# Editing a nanobody against a Hymenobacter DUF3427 protein

A glutamate marks this site on the DUF3427 domain-containing protein from Hymenobacter, sharing a stretch of strands with an isoleucine, a leucine and a valine. Every structure and binding outcome here is computed, not measured.

Target: MKTLTVMYRPSRTYTSDSLIVNKLYSRRDLRELFAINDATINTGVFRPKGTNSVWLFVTEEKAADKIQYKDKLEGDILKWQGQLSGRTDKLIMSHATEHIELLVFYRHSKREYPSAAFRYLGRFEYESHQAGKPTSFLLVVNKE

Starting nanobody: EVQLVESGGGLVQAGGSLRLSCVASGITDFRDLNAWYRQPPGNERDWVATIVNGNIYYADSVKGRFTVSRDNAKNTLYLQMNSLEPEDTATYYCWDFTNNIWGQGTLVTVSS

A model of the two together, with the target as the first chain:
Amino acid sequence: MKTLTVMYRPSRTYTSDSLIVNKLYSRRDLRELFAINDATINTGVFRPKGTNSVWLFVTEEKAADKIQYKDKLEGDILKWQGQLSGRTDKLIMSHATEHIELLVFYRHSKREYPSAAFRYLGRFEYESHQAGKPTSFLLVVNKE
Amino acid sequence: EVQLVESGGGLVQAGGSLRLSCVASGITDFRDLNAWYRQPPGNERDWVATIVNGNIYYADSVKGRFTVSRDNAKNTLYLQMNSLEPEDTATYYCWDFTNNIWGQGTLVTVSS
């Protein structure tokens, strides 16, 4: 039996218009809110079809040396490693010129919040990267 | 060969000031992607401040007391630390994002 979702879908292309900063969202919550059936939402980088939004699902992670972090929010700065394949790297780097927003969903561990949820941090801007496999990014909170 | 060398650490009384330096060598483009971290004794390495593309960001615990600056002609990143507290005792590290390298650290001890 399929459940019909009766959720508001914005006519605008930016999903941030329907999200509340600091609210918790699981992937299930987001699927229901935006009527998403695409299984790629289960990856770290997801672009909801028909929108100008890219969702980054970030779980804090230390590097192999146990000293550095691969993925970590430090104040307004997100240190984040992209996909191993590099498939989305150009999208991240050029998001602003393409008029695409980057939205960050962040947690310290898979168990930090009920239902494997993330805290929605709002929009971020690409600042820089270091080439690699995966590419290492610095993204900064968009306060405007 | 790319190196970062921190200096300027030492023993200081609470309320005092220190200025740390991080000198980059072997880098022809010491750009706006550098940070200070610190590791208190027996604790994990904590973020202190970052300069990225001309903007400077500080950890809440140091805002108003610490100031980051850079001298591009000298390939040097600075951390001016004022109103030091015993909780600021740590080994301070410089980090360069572009080359993904760390300095070896400089110890700051703040006594009460």

Numbering runs sequentially along each chain, without an antibody scheme. Edits are always in the binder, and each candidate is built from and compared with the best design so far.

## V52I and N55R

In CDR2, V52 packs against target E127, while N55 has no steady contact. True or false: V52I with N55R weakens binding.

Result: False; predicted binding is far stronger, and both edits are kept. I52 reaches target I77 as well as E127, R55 forms a salt bridge with E127, and binder F97 gains a backbone hydrogen bond to target Q130. Added nonpolar surface and a complementary charge may both help.

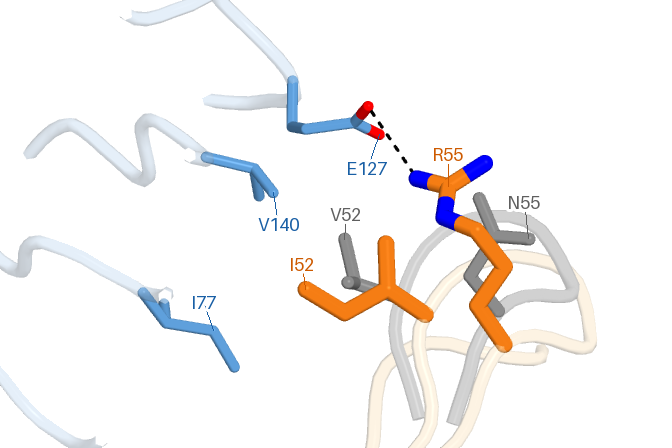
V52I and N55R beside target I77, E127 and V140, with old side chains gray, new ones orange and target residues blue. Only one of the repeated predictions is pictured each time, with dashes for its possible hydrogen bonds; the text counts only contacts that most of the models share.

## T50G, R55N and F97I

In CDR2, T50 touches target I77 and R55 pairs with E127. F97 in CDR3 covers target S128, H129, Q130 and L138. How does this candidate compare?

Result: It probably underperforms by a wide margin, and no reliable pose emerges. Losing a side chain, a charge and an aromatic ring together may strip away too much interface.

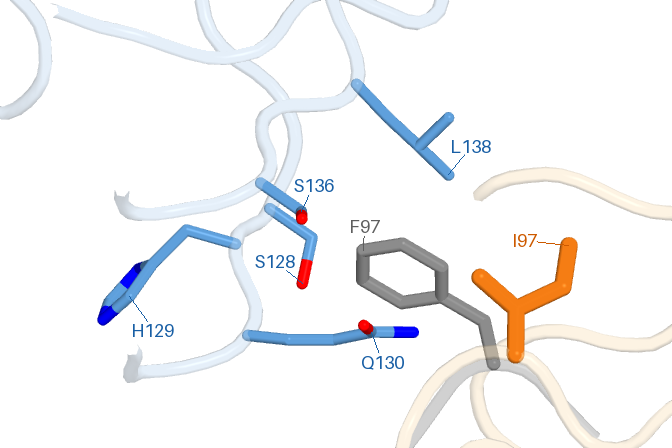
F97I overlaid on the earlier pose, near target S128, H129, Q130 and L138.

## N34G, I52V and I56P

N34 in CDR1 and I56 in CDR2 lack steady contacts, while I52 touches target I77 and E127. Is this candidate a poorer binder?

Result: Yes, it is predicted to be poorer. V52 misses I77, and binder F97 loses its backbone hydrogen bond. The shorter side chain may be responsible, though glycine and proline, which make no steady contact, could also disturb the loops.

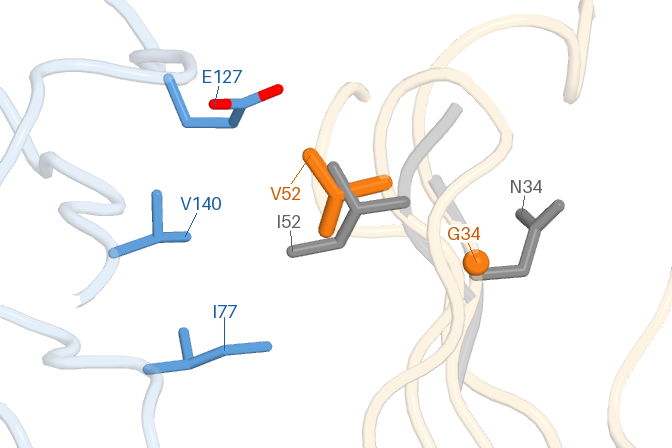
I52V and N34G, with target I77, E127 and V140.

## L33F, T50E and F97Y

L33 in CDR1 rests on target L138, T50 on I77, and F97 on S128–Q130 and L138. Could these edits weaken the interaction?

Result: Yes, they likely weaken it greatly, leaving the pose uncertain. A charge beside nonpolar I77, or crowding around L138, could explain it.

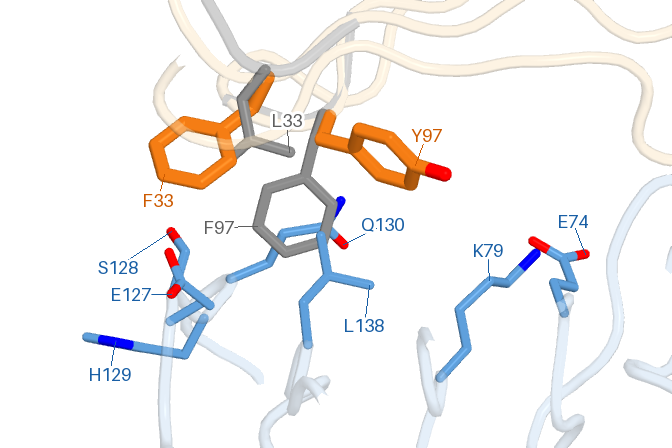
F97Y and L33F overlaid on the earlier pose, near target S128, Q130 and L138.

## L33E and N100M

L33 touches target L138, and N100 in CDR3 touches Q130. True or false: this pair makes a weaker binder.

Result: True; modelled binding is far weaker, with no dependable pose. Glutamate is plausibly a poor neighbor for leucine, but its effect cannot be separated from the methionine's.

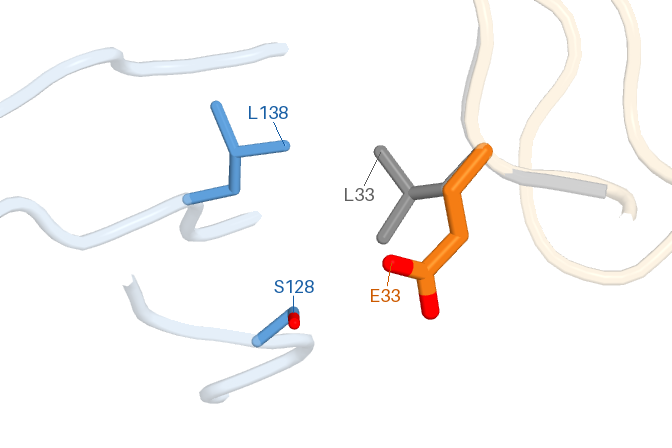
L33E overlaid on the earlier pose, near target S128 and L138.

## I52H and F97S

I52 lies against target I77 and E127, and F97 against S128–Q130 and L138. How do these polar replacements fare?

Result: They probably fall far behind, and the binder cannot be placed with confidence. Both give up hydrophobic packing, and serine seems too small to cover the strands.

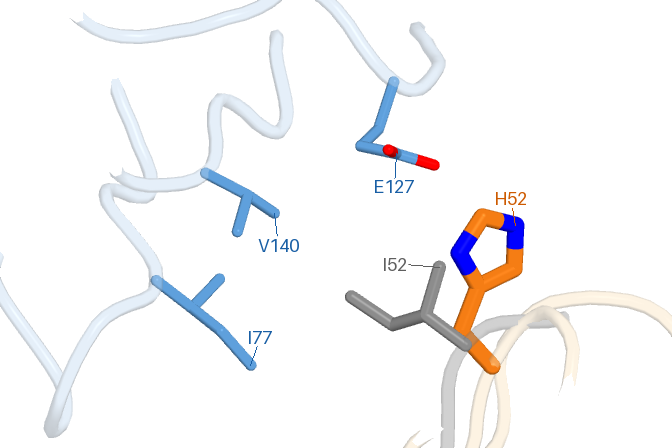
I52H overlaid on the earlier pose, near target I77, E127 and V140.

## R55Y and Y57F

R55 pairs with target E127, while Y57, also in CDR2, covers D76, I77 and V140. Does this candidate bind more poorly?

Result: Yes, far more poorly in the prediction, with no settled pose. One edit removes a charge and the other only a hydroxyl, so the lost salt bridge is the likelier cause.

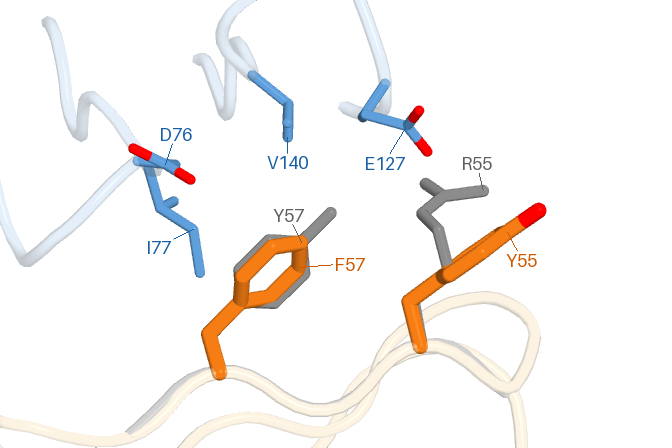
Y57F and R55Y overlaid on the earlier pose, near target D76, I77, E127 and V140.

## L33M, Y57V and W95T

L33 meets target L138, Y57 spans D76, I77 and V140, and W95 in CDR3 grazes Q68 and Q130. Could this trio weaken binding?

Result: Yes, a large loss is expected, and no convincing pose appears. Shrinking two aromatic residues may cost both target coverage and the binder's internal support.

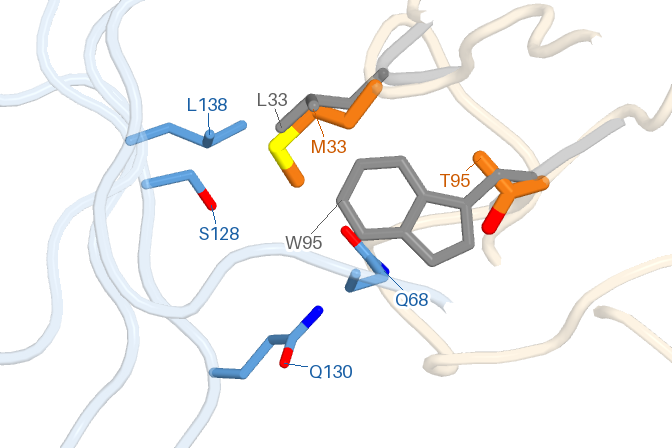
L33M and W95T overlaid on the earlier pose, near target Q68, S128, Q130 and L138.

## N34L, Y57F and F97W

N34 has no steady partner, Y57 touches target D76, I77 and V140, and F97 covers S128–Q130 and L138. True or false: these edits weaken binding.

Result: False; predicted binding is stronger, and all three carry forward. W97 keeps the old contacts, adds target S136 and F137, and hydrogen-bonds to S128. F57 retains the tyrosine's partners, and L34 still has none. Tryptophan's broader ring and hydrogen-bond donor offer a plausible reason, although that edit is not tested alone.

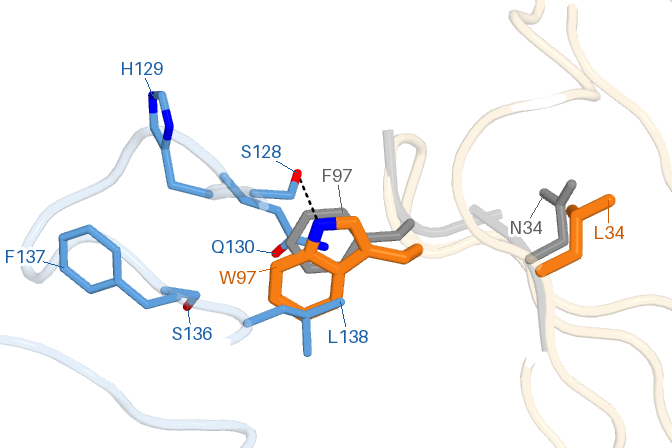
F97W and N34L, with target S128, H129, Q130, S136, F137 and L138.

## I52Y and F57M

I52 contacts target I77 and E127, and F57 contacts D76, I77 and V140. How does this pair measure up?

Result: It probably does far worse. Y52 adds a hydrogen bond to target E127, while M57 trades V140 for G75. Binder L33 reaches target I77, but T50 loses it, and W97 loses F137. Binder R55 pairs with target D76 yet nears the like-charged K143. The rearranged packing seems to outweigh the new bonds.

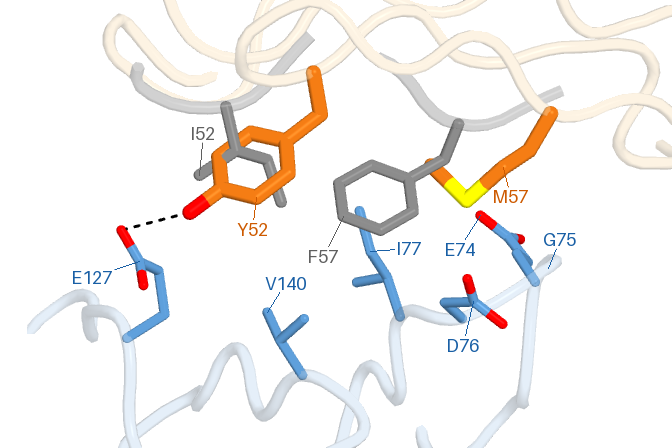
F57M and I52Y, with target G75, D76, I77, E127 and V140.

## I52R and R55S

I52 packs against target I77 and E127, while R55 in the current model only brushes V140. Is this candidate a poorer binder?

Result: Yes, it is computed to be far poorer, without a trustworthy pose. Although E127 is acidic, a long, charged arginine at 52 may fit badly beside I77. Losing R55 could also matter.

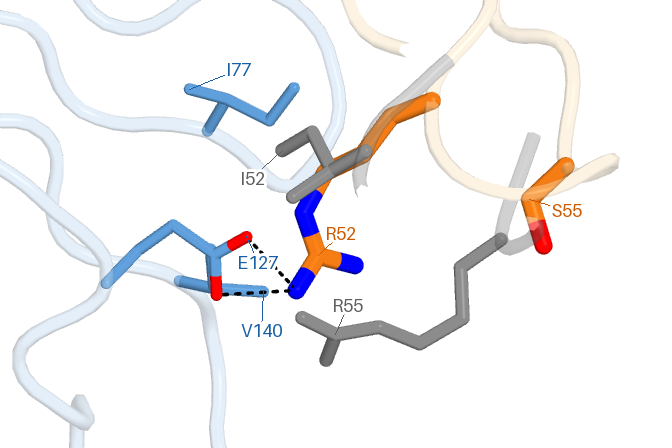
I52R and R55S overlaid on the earlier pose, near target I77, E127 and V140.

## L33I and N53K

L33 now only skims target S128 and L138, and N53 in CDR2 hardly reaches E127. Could these edits weaken the interaction?

Result: Unlikely; they are expected to strengthen it, and both are kept. I33 packs against L138, K53 forms a salt bridge with E127, and binder N100 gains contact with target Q130. Closer packing and charge pairing may share the credit.

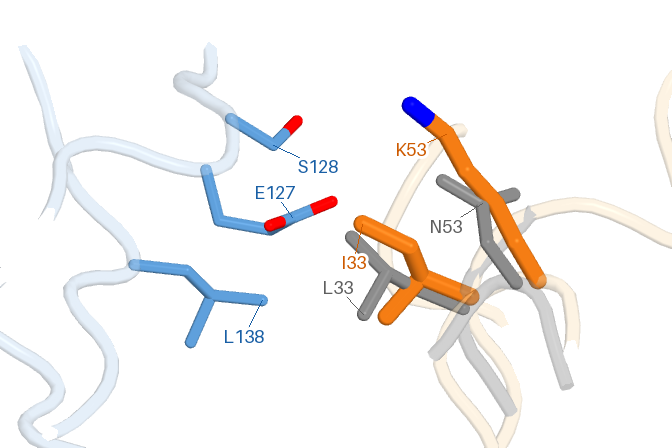
L33I and N53K, with target E127, S128 and L138.

## R55L and F57M

R55 again pairs with target E127, and F57 covers D76, I77 and V140. True or false: this candidate binds more weakly.

Result: True, as predicted by the model. L55 has no steady contact and M57 misses V140. Binder K53 packs against E127, apparently too little to offset the lost salt bridge and ring.

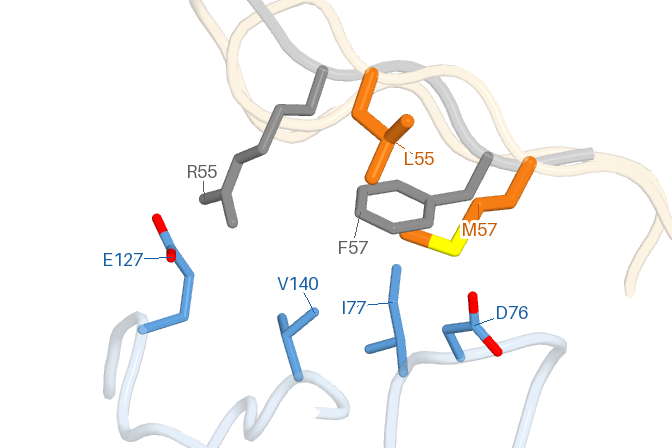
F57M and R55L, with target D76, I77, E127 and V140.

## T50L and I52H

T50 and I52 both touch target I77, and I52 also meets E127. How does replacing them compare?

Result: It probably underperforms badly. L50 keeps I77, while H52 leaves it and hydrogen-bonds to E127. Binder K53 loses its salt bridge, and binder W47 and F57 lose target G75 and D76, respectively. The new shapes may push their neighbors out of position.

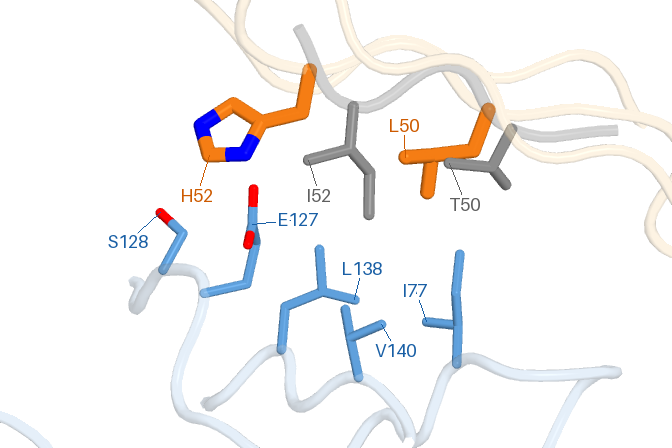
I52H and T50L, with target I77, E127 and L138.

## I33L and I52L

I33 sits against target L138, and I52 against I77 and E127. Is the leucine version a poorer binder?

Result: Yes, poorer binding is predicted. Both leucines keep the same partners, and binder T98 gains a backbone hydrogen bond to target Q130. However, binder F57 loses target V140 and N100 loses Q130. Side-chain branching may matter, but the contacts do not clearly explain the loss.

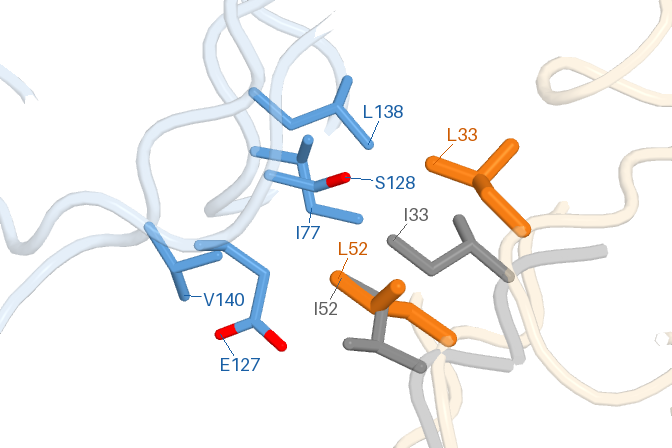
I52L and I33L, with target I77, E127, L138 and V140.

## What does this target want from a binder?

The best design overall combines L33I, N34L, V52I, N53K, N55R, Y57F and F97W. It is predicted to bind far better than the start, with a confidently modelled interface.

Final nanobody: EVQLVESGGGLVQAGGSLRLSCVASGITDFRDILAWYRQPPGNERDWVATIIKGRIFYADSVKGRFTVSRDNAKNTLYLQMNSLEPEDTATYYCWDWTNNIWGQGTLVTVSS

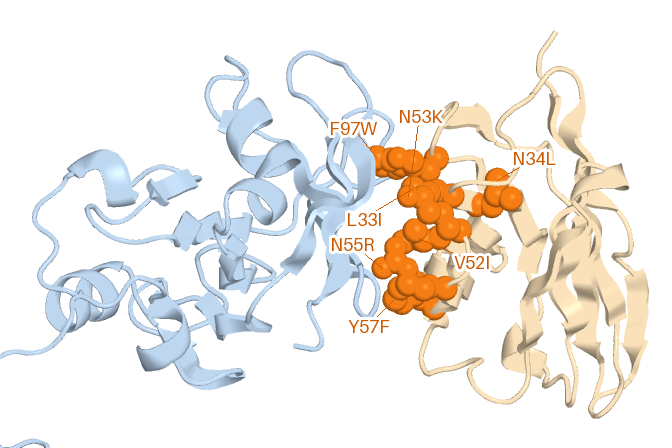
The final complex, with the target pale blue, the binder pale orange and changed side chains as orange spheres.

The predictions favor positive charges at binder positions 53 and 55, facing target E127, and large rings at 57 and 97: phenylalanine over target D76, I77 and V140, and tryptophan across S128–Q130 and S136–L138. They also favor isoleucine at 33 against target L138, and isoleucine at 52 with threonine at 50 against I77.

The unedited framework completes the modelled interface. Binder Y37 hydrogen-bonds to target E74 and K79, E44 pairs with K62, and R45, W47 and W102 add packing.

Since edits come in groups, individual preferences remain inferences. The predictions argue against polar or bulkier residues at 52, smaller or non-aromatic ones at 57 and 97, acids at 33 or 50, and removing the charge at 55.